# Designing a minibinder for a Francisella tularensis integrase

The target is a site-specific integrase from Francisella tularensis, possibly a single domain of it.

Target sequence: GLSQNTISSYRTDLKFLQHYFAKTDLISLDFEQLYAFISYRSKIGYSSHSNARMISTLRKFYAWLISTGQTNHNPTAKLT

Starting binder: MSLAEAVDLFVEFLRELLPAYQAGDEEAIRAVFREFLVRAMEEYLRALGLGGEEYDPEDLRRDAERAERFARALTGEDPQ

Here is the predicted structure of the unmutated complex.
Amino acid sequence: GLSQNTISSYRTDLKFLQHYFAKTDLISLDFEQLYAFISYRSKIGYSSHSNARMISTLRKFYAWLISTGQTNHNPTAKLT
Amino acid sequence: MSLAEAVDLFVEFLRELLPAYQAGDEEAIRAVFREFLVRAMEEYLRALGLGGEEYDPEDLRRDAERAERFARALTGEDPQ
Repeated sequence: GLSQNTISSYRTDLKFLQHYFAKTDLISLDFEQLYAFISYRSKIGYSSHSNARMISTLRKFYAWLISTGQTNHNPTAKLT
Repeated sequence: MSLAEAVDLFVEFLRELLPAYQAGDEEAIRAVFREFLVRAMEEYLRALGLGGEEYDPEDLRRDAERAERFARALTGEDPQ
């Protein structure tokens, strides 16, 4: 369920994403860029468990973006 | 909208959603979603150069229905 701890985790994960893609428009992010982002995290030492959490966060973020009309594509669908 | 703006808006949305979610107050949950859908739509129209156009009542109803589906998915899919 949603909690203060869950929100803090989402913020932490999404700030990492924002920092990595600092000058990228939201609409232009695609699967290949997100795949490269997850691969980058693996290269610098993040565990598979940490990356699974990141992917879960990304899926919720994009579900919200779609529900609010900010995009009509979900680049997270194929991430594993 | 930039990735940074979208991340900040999503985190703000979650922070506003939390008390309604914890209370189990579905009407309050829908109200938070509606507030943020309107804010997101205004920014979307501004980015397209359509800022200041009247918000169509049918679009508002459709957005509210989408918000309700997302709220149910978020609360039902995140049993943490």

All the structures and changes in binding described here come from computation, and none has been measured.

Mutant 1. The starting binder, our first baseline, receives V11I, Y44K and Y55F. Its V11 rests against target R11, Y44 grazes target G69 and Q70, and Y55 has no lasting contact. Predicted affinity rises, and this mutant becomes the baseline. I11 reaches target Y10 as well as R11, while K44 hydrogen-bonds to the target's G69 backbone and leans on Q70. F55 stays clear, so the other two replacements are the likelier contributors.

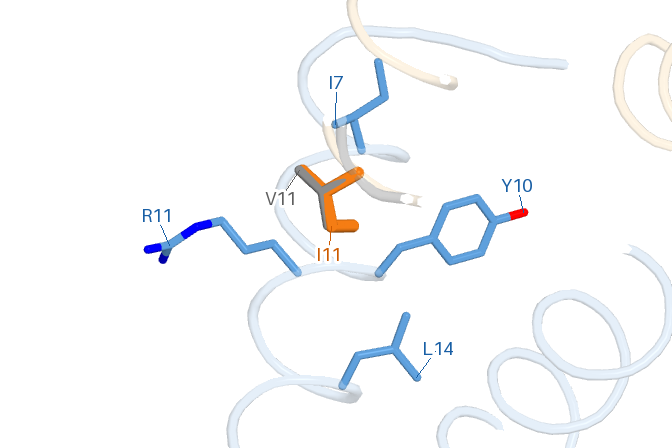
V11I beside target I7, Y10, R11 and L14, with the old side chain in gray, the new one in orange and target residues in blue. The close-ups each come from a single predicted structure, whose polar contacts are dashed; a bond that most other predictions lack is treated as absent in the text.

Mutant 2. The replacements are A6S, L14F and F70G. In the baseline, A6 touches target F61, L14 meets target I7 and Y10, and F70 covers target A63 and W64. Predicted affinity is lower, so the baseline stays. S6 keeps its partner and F14 adds target L2, but G70 only brushes target S67. Taking an aromatic ring away from a nonpolar patch is a plausible cost, though the other replacements may share the blame.

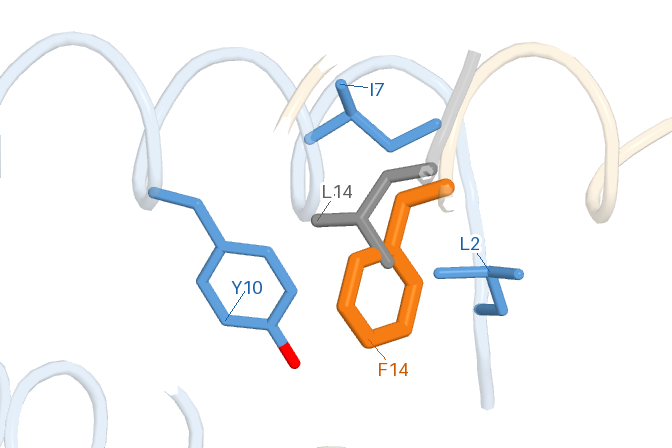
L14F with target L2, I7 and Y10.

Mutant 3. A6R, L17I and A40L come together. A6 sits against target F61 and L17 against target L2, while A40 touches target Q70 and hydrogen-bonds to it through the binder's backbone. Predicted affinity is about the same, and the baseline is kept. R6 forms a salt bridge with target D25 and a hydrogen bond to Q70, and L40 contacts target T68 and Q70. However, I17 nearly loses target L2, and binder L3 and V7 leave target F61. The gains and losses may cancel.

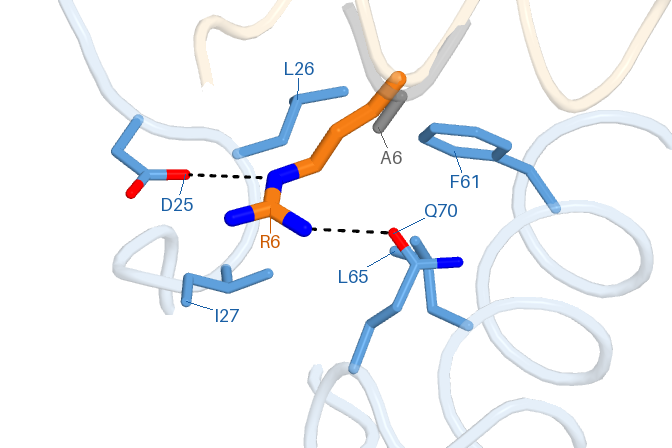
A6R among target D25, I27, F61 and Q70.

Mutant 4. This one carries F10V, L18N and A40V. F10 nestles among target L14, F61 and W64, L18 lies across target L2, S3, Q4 and I7, and A40 has its backbone bond to target Q70. The mutant comes out far behind in the prediction and is dropped. It cannot be placed reliably on the target, so its contacts are unknown. Shrinking one well-surrounded hydrophobic residue and making another polar probably undermines the binder's first helix as a docking surface.

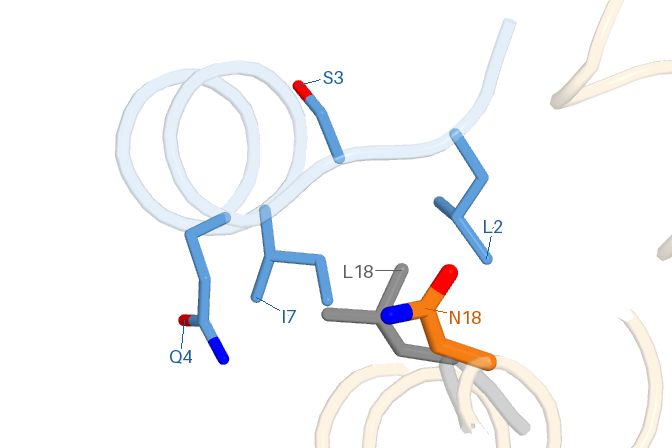
L18N laid onto the baseline's pose, near target L2, S3, Q4 and I7.

Mutant 5. Next are I11R, K44V and F70Y. I11 contacts target Y10 and R11, K44 engages target G69 and Q70, and F70 rests on target A63 and W64. Predicted affinity falls steeply, leaving the baseline as it is. No trustworthy binding arrangement emerges to explain why. An arginine facing the target's own R11 could be repelled, and valine cannot make lysine's side-chain hydrogen bond, but both reasons are inferences.

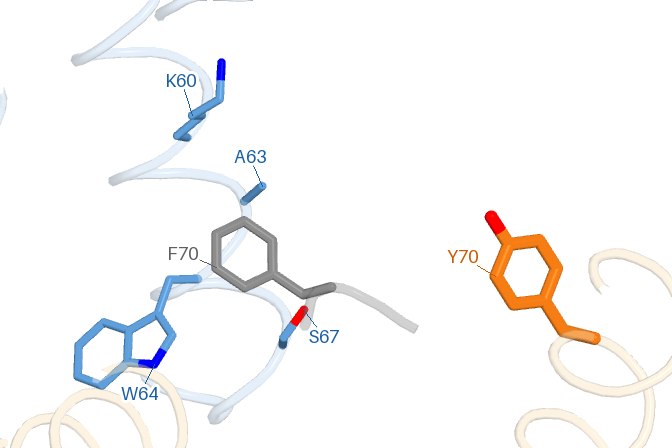
F70Y overlaid on the baseline's pose, with target K60, A63, W64 and S67.

Mutant 6. L37R and L50E accompany K44Y, which restores the original tyrosine. L37 touches target T68, K44 bonds to the target's G69 backbone and touches Q70, and L50 has no regular partner. Predicted affinity is higher, and all three enter the baseline. The binder shifts: Y44 now lies against target A63 and W64 and hydrogen-bonds to the K60 backbone. The backbone of E50 also bonds to target K60, while R37 makes only glancing contact. Nearby, binder V38 gains target W64 and T68, and binder R39 pairs backbones with target S67. Since tyrosine did little here at the start, the benefit may lie in the new seating as a whole.

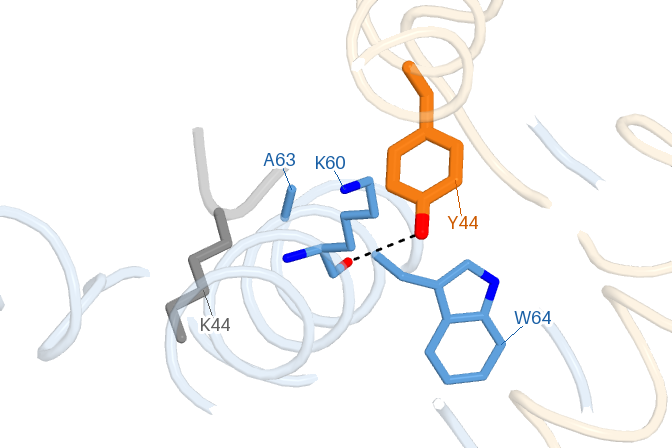
K44Y with target K60, A63 and W64, the old binder laid onto the new pose.

Mutant 7. The binder takes V7F, R37G and L48W. V7 fits against target L14 and F61, R37 skims target S67 and T68, and L48 lightly meets target G1, L2 and K60. Predicted affinity is much lower, and nothing is kept. F7 extends to target L17 and Q18, and W48 settles on target L2, Y10 and K60. Yet binder D8 loses its salt bridge to target K15, and binder L3 and V38 lose target F61 and W64, respectively. The large rings may win their own contacts by displacing more useful ones.

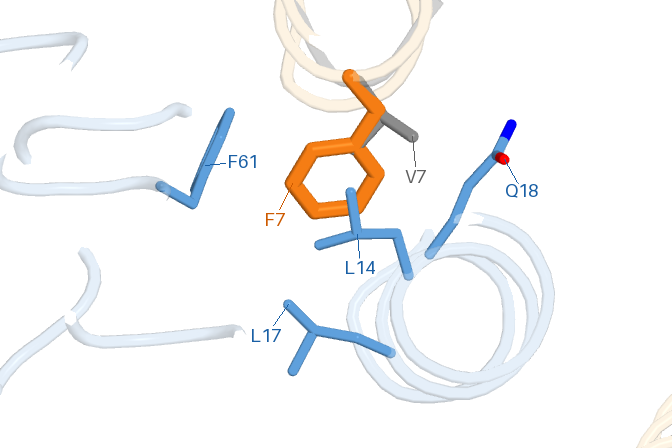
V7F facing target L14, L17, Q18 and F61.

Mutant 8. A4E, F13I and L60I alter residues that touch target Q18, W64 and S9, respectively. The mutant comes out behind in the prediction, so the baseline holds. Each new side chain keeps its predecessor's partner, so the local contacts do not explain the result. Elsewhere, binder V38 leaves target W64 and T68, which suggests an indirect effect on that loop.

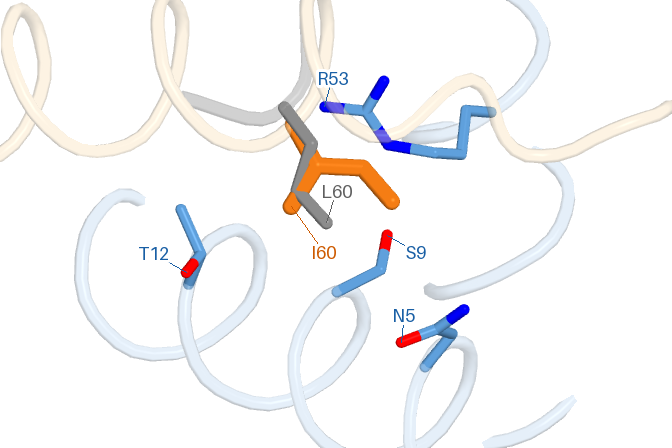
L60I near target N5, S9, T12 and R53.

Mutant 9. Here the replacements are Y21E, L48Q and R62M. Y21 leans on target L2, whereas L48 only grazes target G1, L2 and K60, and R62 just reaches target S47. Predicted affinity falls, and the mutant is set aside. E21 retains only faint contact with target G1 and L2, and Q48 and M62 have none that lasts. The binder moves, breaking the contacts of its V38 and R39 with target W64, T68 and S67. A charged glutamate is probably poor cover for the target's L2.

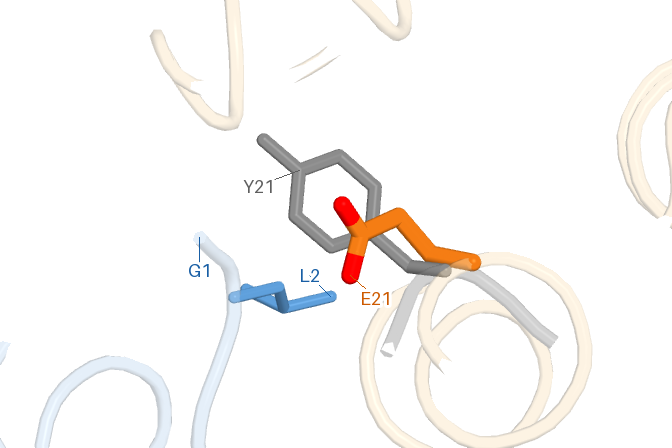
Y21E next to target G1 and L2.

Mutant 10. Y21M joins Y44F and D59E. Y21 touches target L2, Y44 contacts target A63 and W64 and bonds to the K60 backbone, and D59 hydrogen-bonds to target H49. Predicted affinity is essentially unchanged, and the baseline remains. M21 still covers target L2. The longer E59 hydrogen-bonds to target S47 and H49 and forms a salt bridge with R53, but F44, lacking a hydroxyl, keeps only target W64. A gain at position 59 may be offset by a loss at 44.

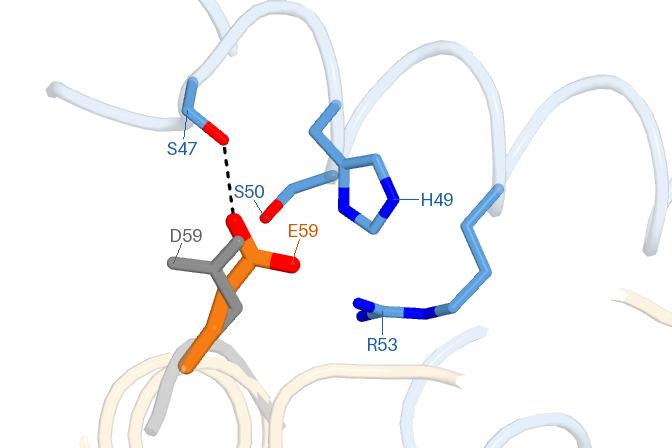
D59E with target S47, H49, S50 and R53.

Mutant 11. This mutant combines V7M, L9F and R62S. V7 sits against target L14 and F61, L9 meets target W64, and R62 brushes target S47. Predicted affinity falls sharply, so none is retained. M7 adds target Q18 and F9 adds target Q70, but the binder shifts and its D8 loses the salt bridge to target K15. That also happens with V7F, hinting that position 7 has little spare room, although neither replacement is tested alone.

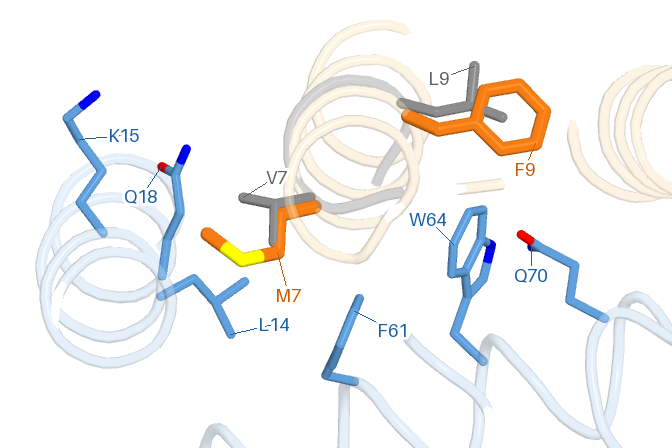
V7M and L9F among target L14, K15, Q18, F61, W64 and Q70.

Mutant 12. L14T, L17Q and G51N are tried together. Binder L14 contacts target I7 and Y10, L17 contacts target L2, and G51 shares a backbone hydrogen bond with target G1. In the prediction, this mutant comes out far behind the baseline, which stays. T14 touches target L2, I7 and Y10, but Q17 hardly reaches target L2, N51 loses the bond, and the binder changes position. Polar side chains likely suit this largely hydrophobic patch less well than leucines do.

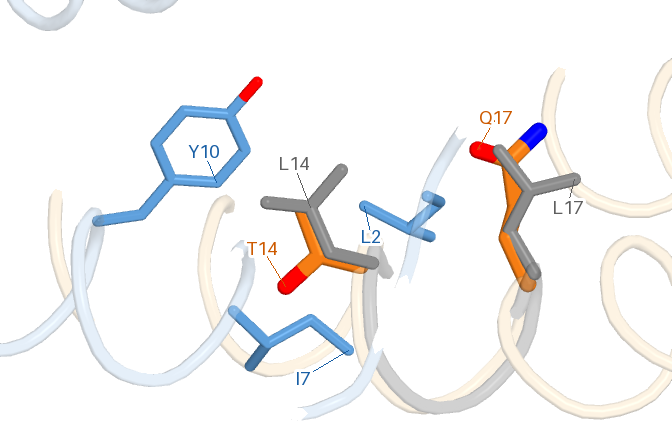
L14T and L17Q beside target L2, I7 and Y10.

Mutant 13. The replacements are F10M, R15L and L74Q. F10 lies among target L14, F61 and W64, R15 is close to the like-charged target R11, and L74 touches target H19. Predicted affinity is far lower, and the mutant is discarded. Its placement is too uncertain to read contacts from. Any relief of charge repulsion appears to be outweighed. Both mutants that remove F10 end this way, which points to its ring without proving the case.

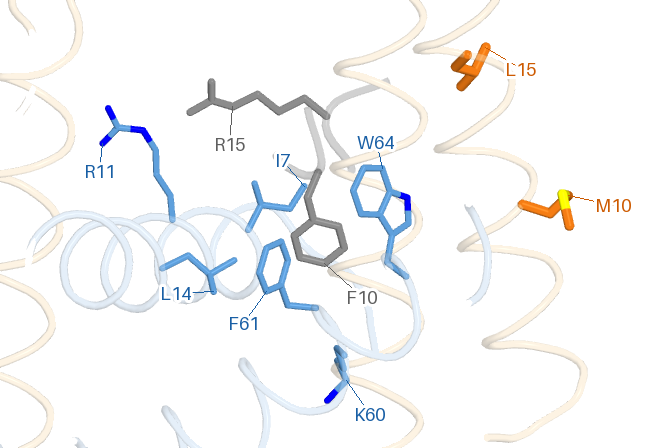
F10M and R15L laid onto the baseline's pose, with target I7, R11, L14, F61 and W64.

Mutant 14. R37L comes with E54P and D63R. R37 skims target S67 and T68, and the E54 backbone bonds to target H49. D63, though near the like-charged target D13, touches target Y46, hydrogen-bonds to S50 and forms a salt bridge with R53. Predicted affinity is lower, and the baseline stands. The binder shifts, P54 disengages, and R63 ends up at target G69. Reversing the charge opposite target R53 plausibly drives the binder's fourth helix from its site.

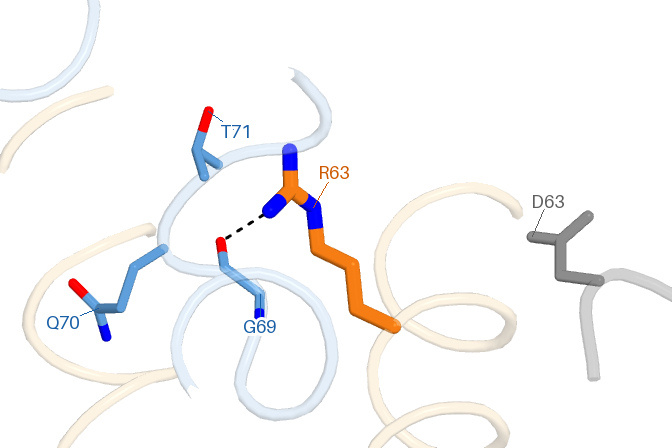
D63R with target G69, Q70 and T71, the old binder laid onto the new pose.

Mutant 15. A47V and G52E are combined with D59E. A47 and G52 make faint contact with target K60 and T6, respectively, and D59 hydrogen-bonds to target H49. The mutant comes out ahead in the prediction and becomes the baseline. V47 rests on target K60, and E52 only grazes target H49. E59 hydrogen-bonds to target S47, H49 and S50 and forms a salt bridge with R53. Glutamate's extra reach probably helps, this time with binder Y44 intact, though V47 may contribute too.

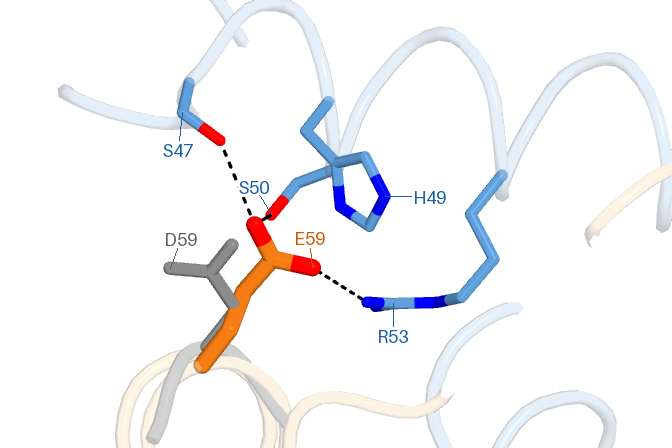
D59E facing target S47, H49, S50 and R53.

Mutant 16. The binder receives R39Y, V47D and E59Y. R39 pairs backbones with target S67, V47 touches target K60, and E59 engages target S47, H49, S50 and R53. Predicted affinity falls a long way, so the baseline is retained. Y39 and D47 stay with their partners, but Y59 keeps only a hydrogen bond to target S50, and binder V38 leaves target W64 and T68. Losing the carboxylate and its polar network is a likely cause.

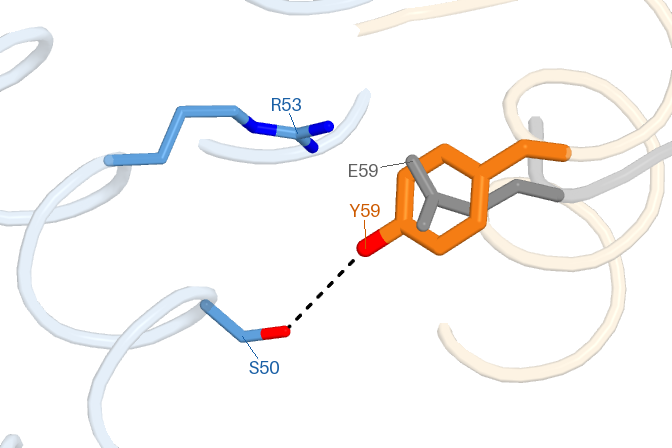
E59Y near target S50 and R53, with the old binder laid onto the new pose.

Mutant 17. This one carries R39K, L48Y and L60Q. R39 has its backbone bond to target S67, L48 brushes target Y10 and K60, and L60 lies along target S8, S9 and T12. Predicted affinity is lower, and the replacements are not kept. K39 preserves the bond, Y48 contacts target L2, Y10 and K60, and Q60 hydrogen-bonds to target S9, T12 and R53. Binder R66 loses target I44, but the contacts offer no clear explanation. The new hydrogen bonds may not repay the cost of stripping water from glutamine.

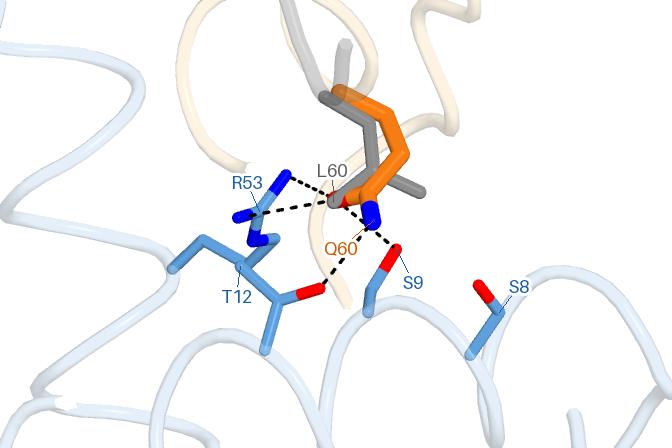
L60Q alongside target S8, S9, T12 and R53.

The best design overall is mutant 15, with a confidently modelled interface and a predicted affinity far higher than the starting binder's. It carries V11I, A47V, L50E, G52E, Y55F and D59E, with position 44 back at tyrosine.

Final binder: MSLAEAVDLFIEFLRELLPAYQAGDEEAIRAVFREFRVRAMEEYLRVLGEGEEEFDPEELRRDAERAERFARALTGEDPQ

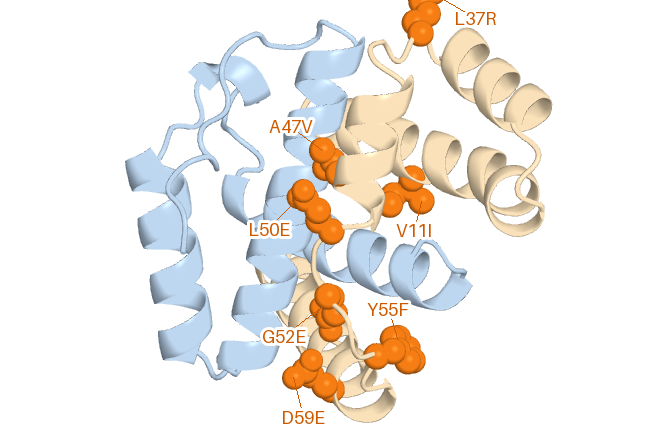
The whole final complex, with the target in pale blue, the binder in pale orange and side chains that differ from the start as orange spheres.

What does this target want from a binder? Because the replacements come in groups, preferences at single positions are inferences. The predictions favor a hydrophobic face on the binder's first helix: a compact V7 against target L14 and F61, an aromatic F10 against those residues and W64, and I11, L14, L17, L18 and Y21 covering the patch around target L2, I7 and Y10. Binder D8 adds a salt bridge to target K15. In the middle of the binder, they favor Y44, with its ring on target W64 and a hydrogen bond to the K60 backbone, supported by the binder's nonpolar V38 and V47 and the backbone of its R39.

On the fourth helix, the predictions favor acidic E59 and D63 facing target S50 and R53, a leucine at 60, and hydrophobic F70 and L74 near target H19. They disfavor mutants that enlarge binder position 7, remove the ring at 10, put polar residues at 14, 17 or 18 or glutamate at 21, or give up the negative charge at 59 or 63. New contacts alone are a poor guide, since several mutants gain them while losing established ones, and their predicted affinity falls.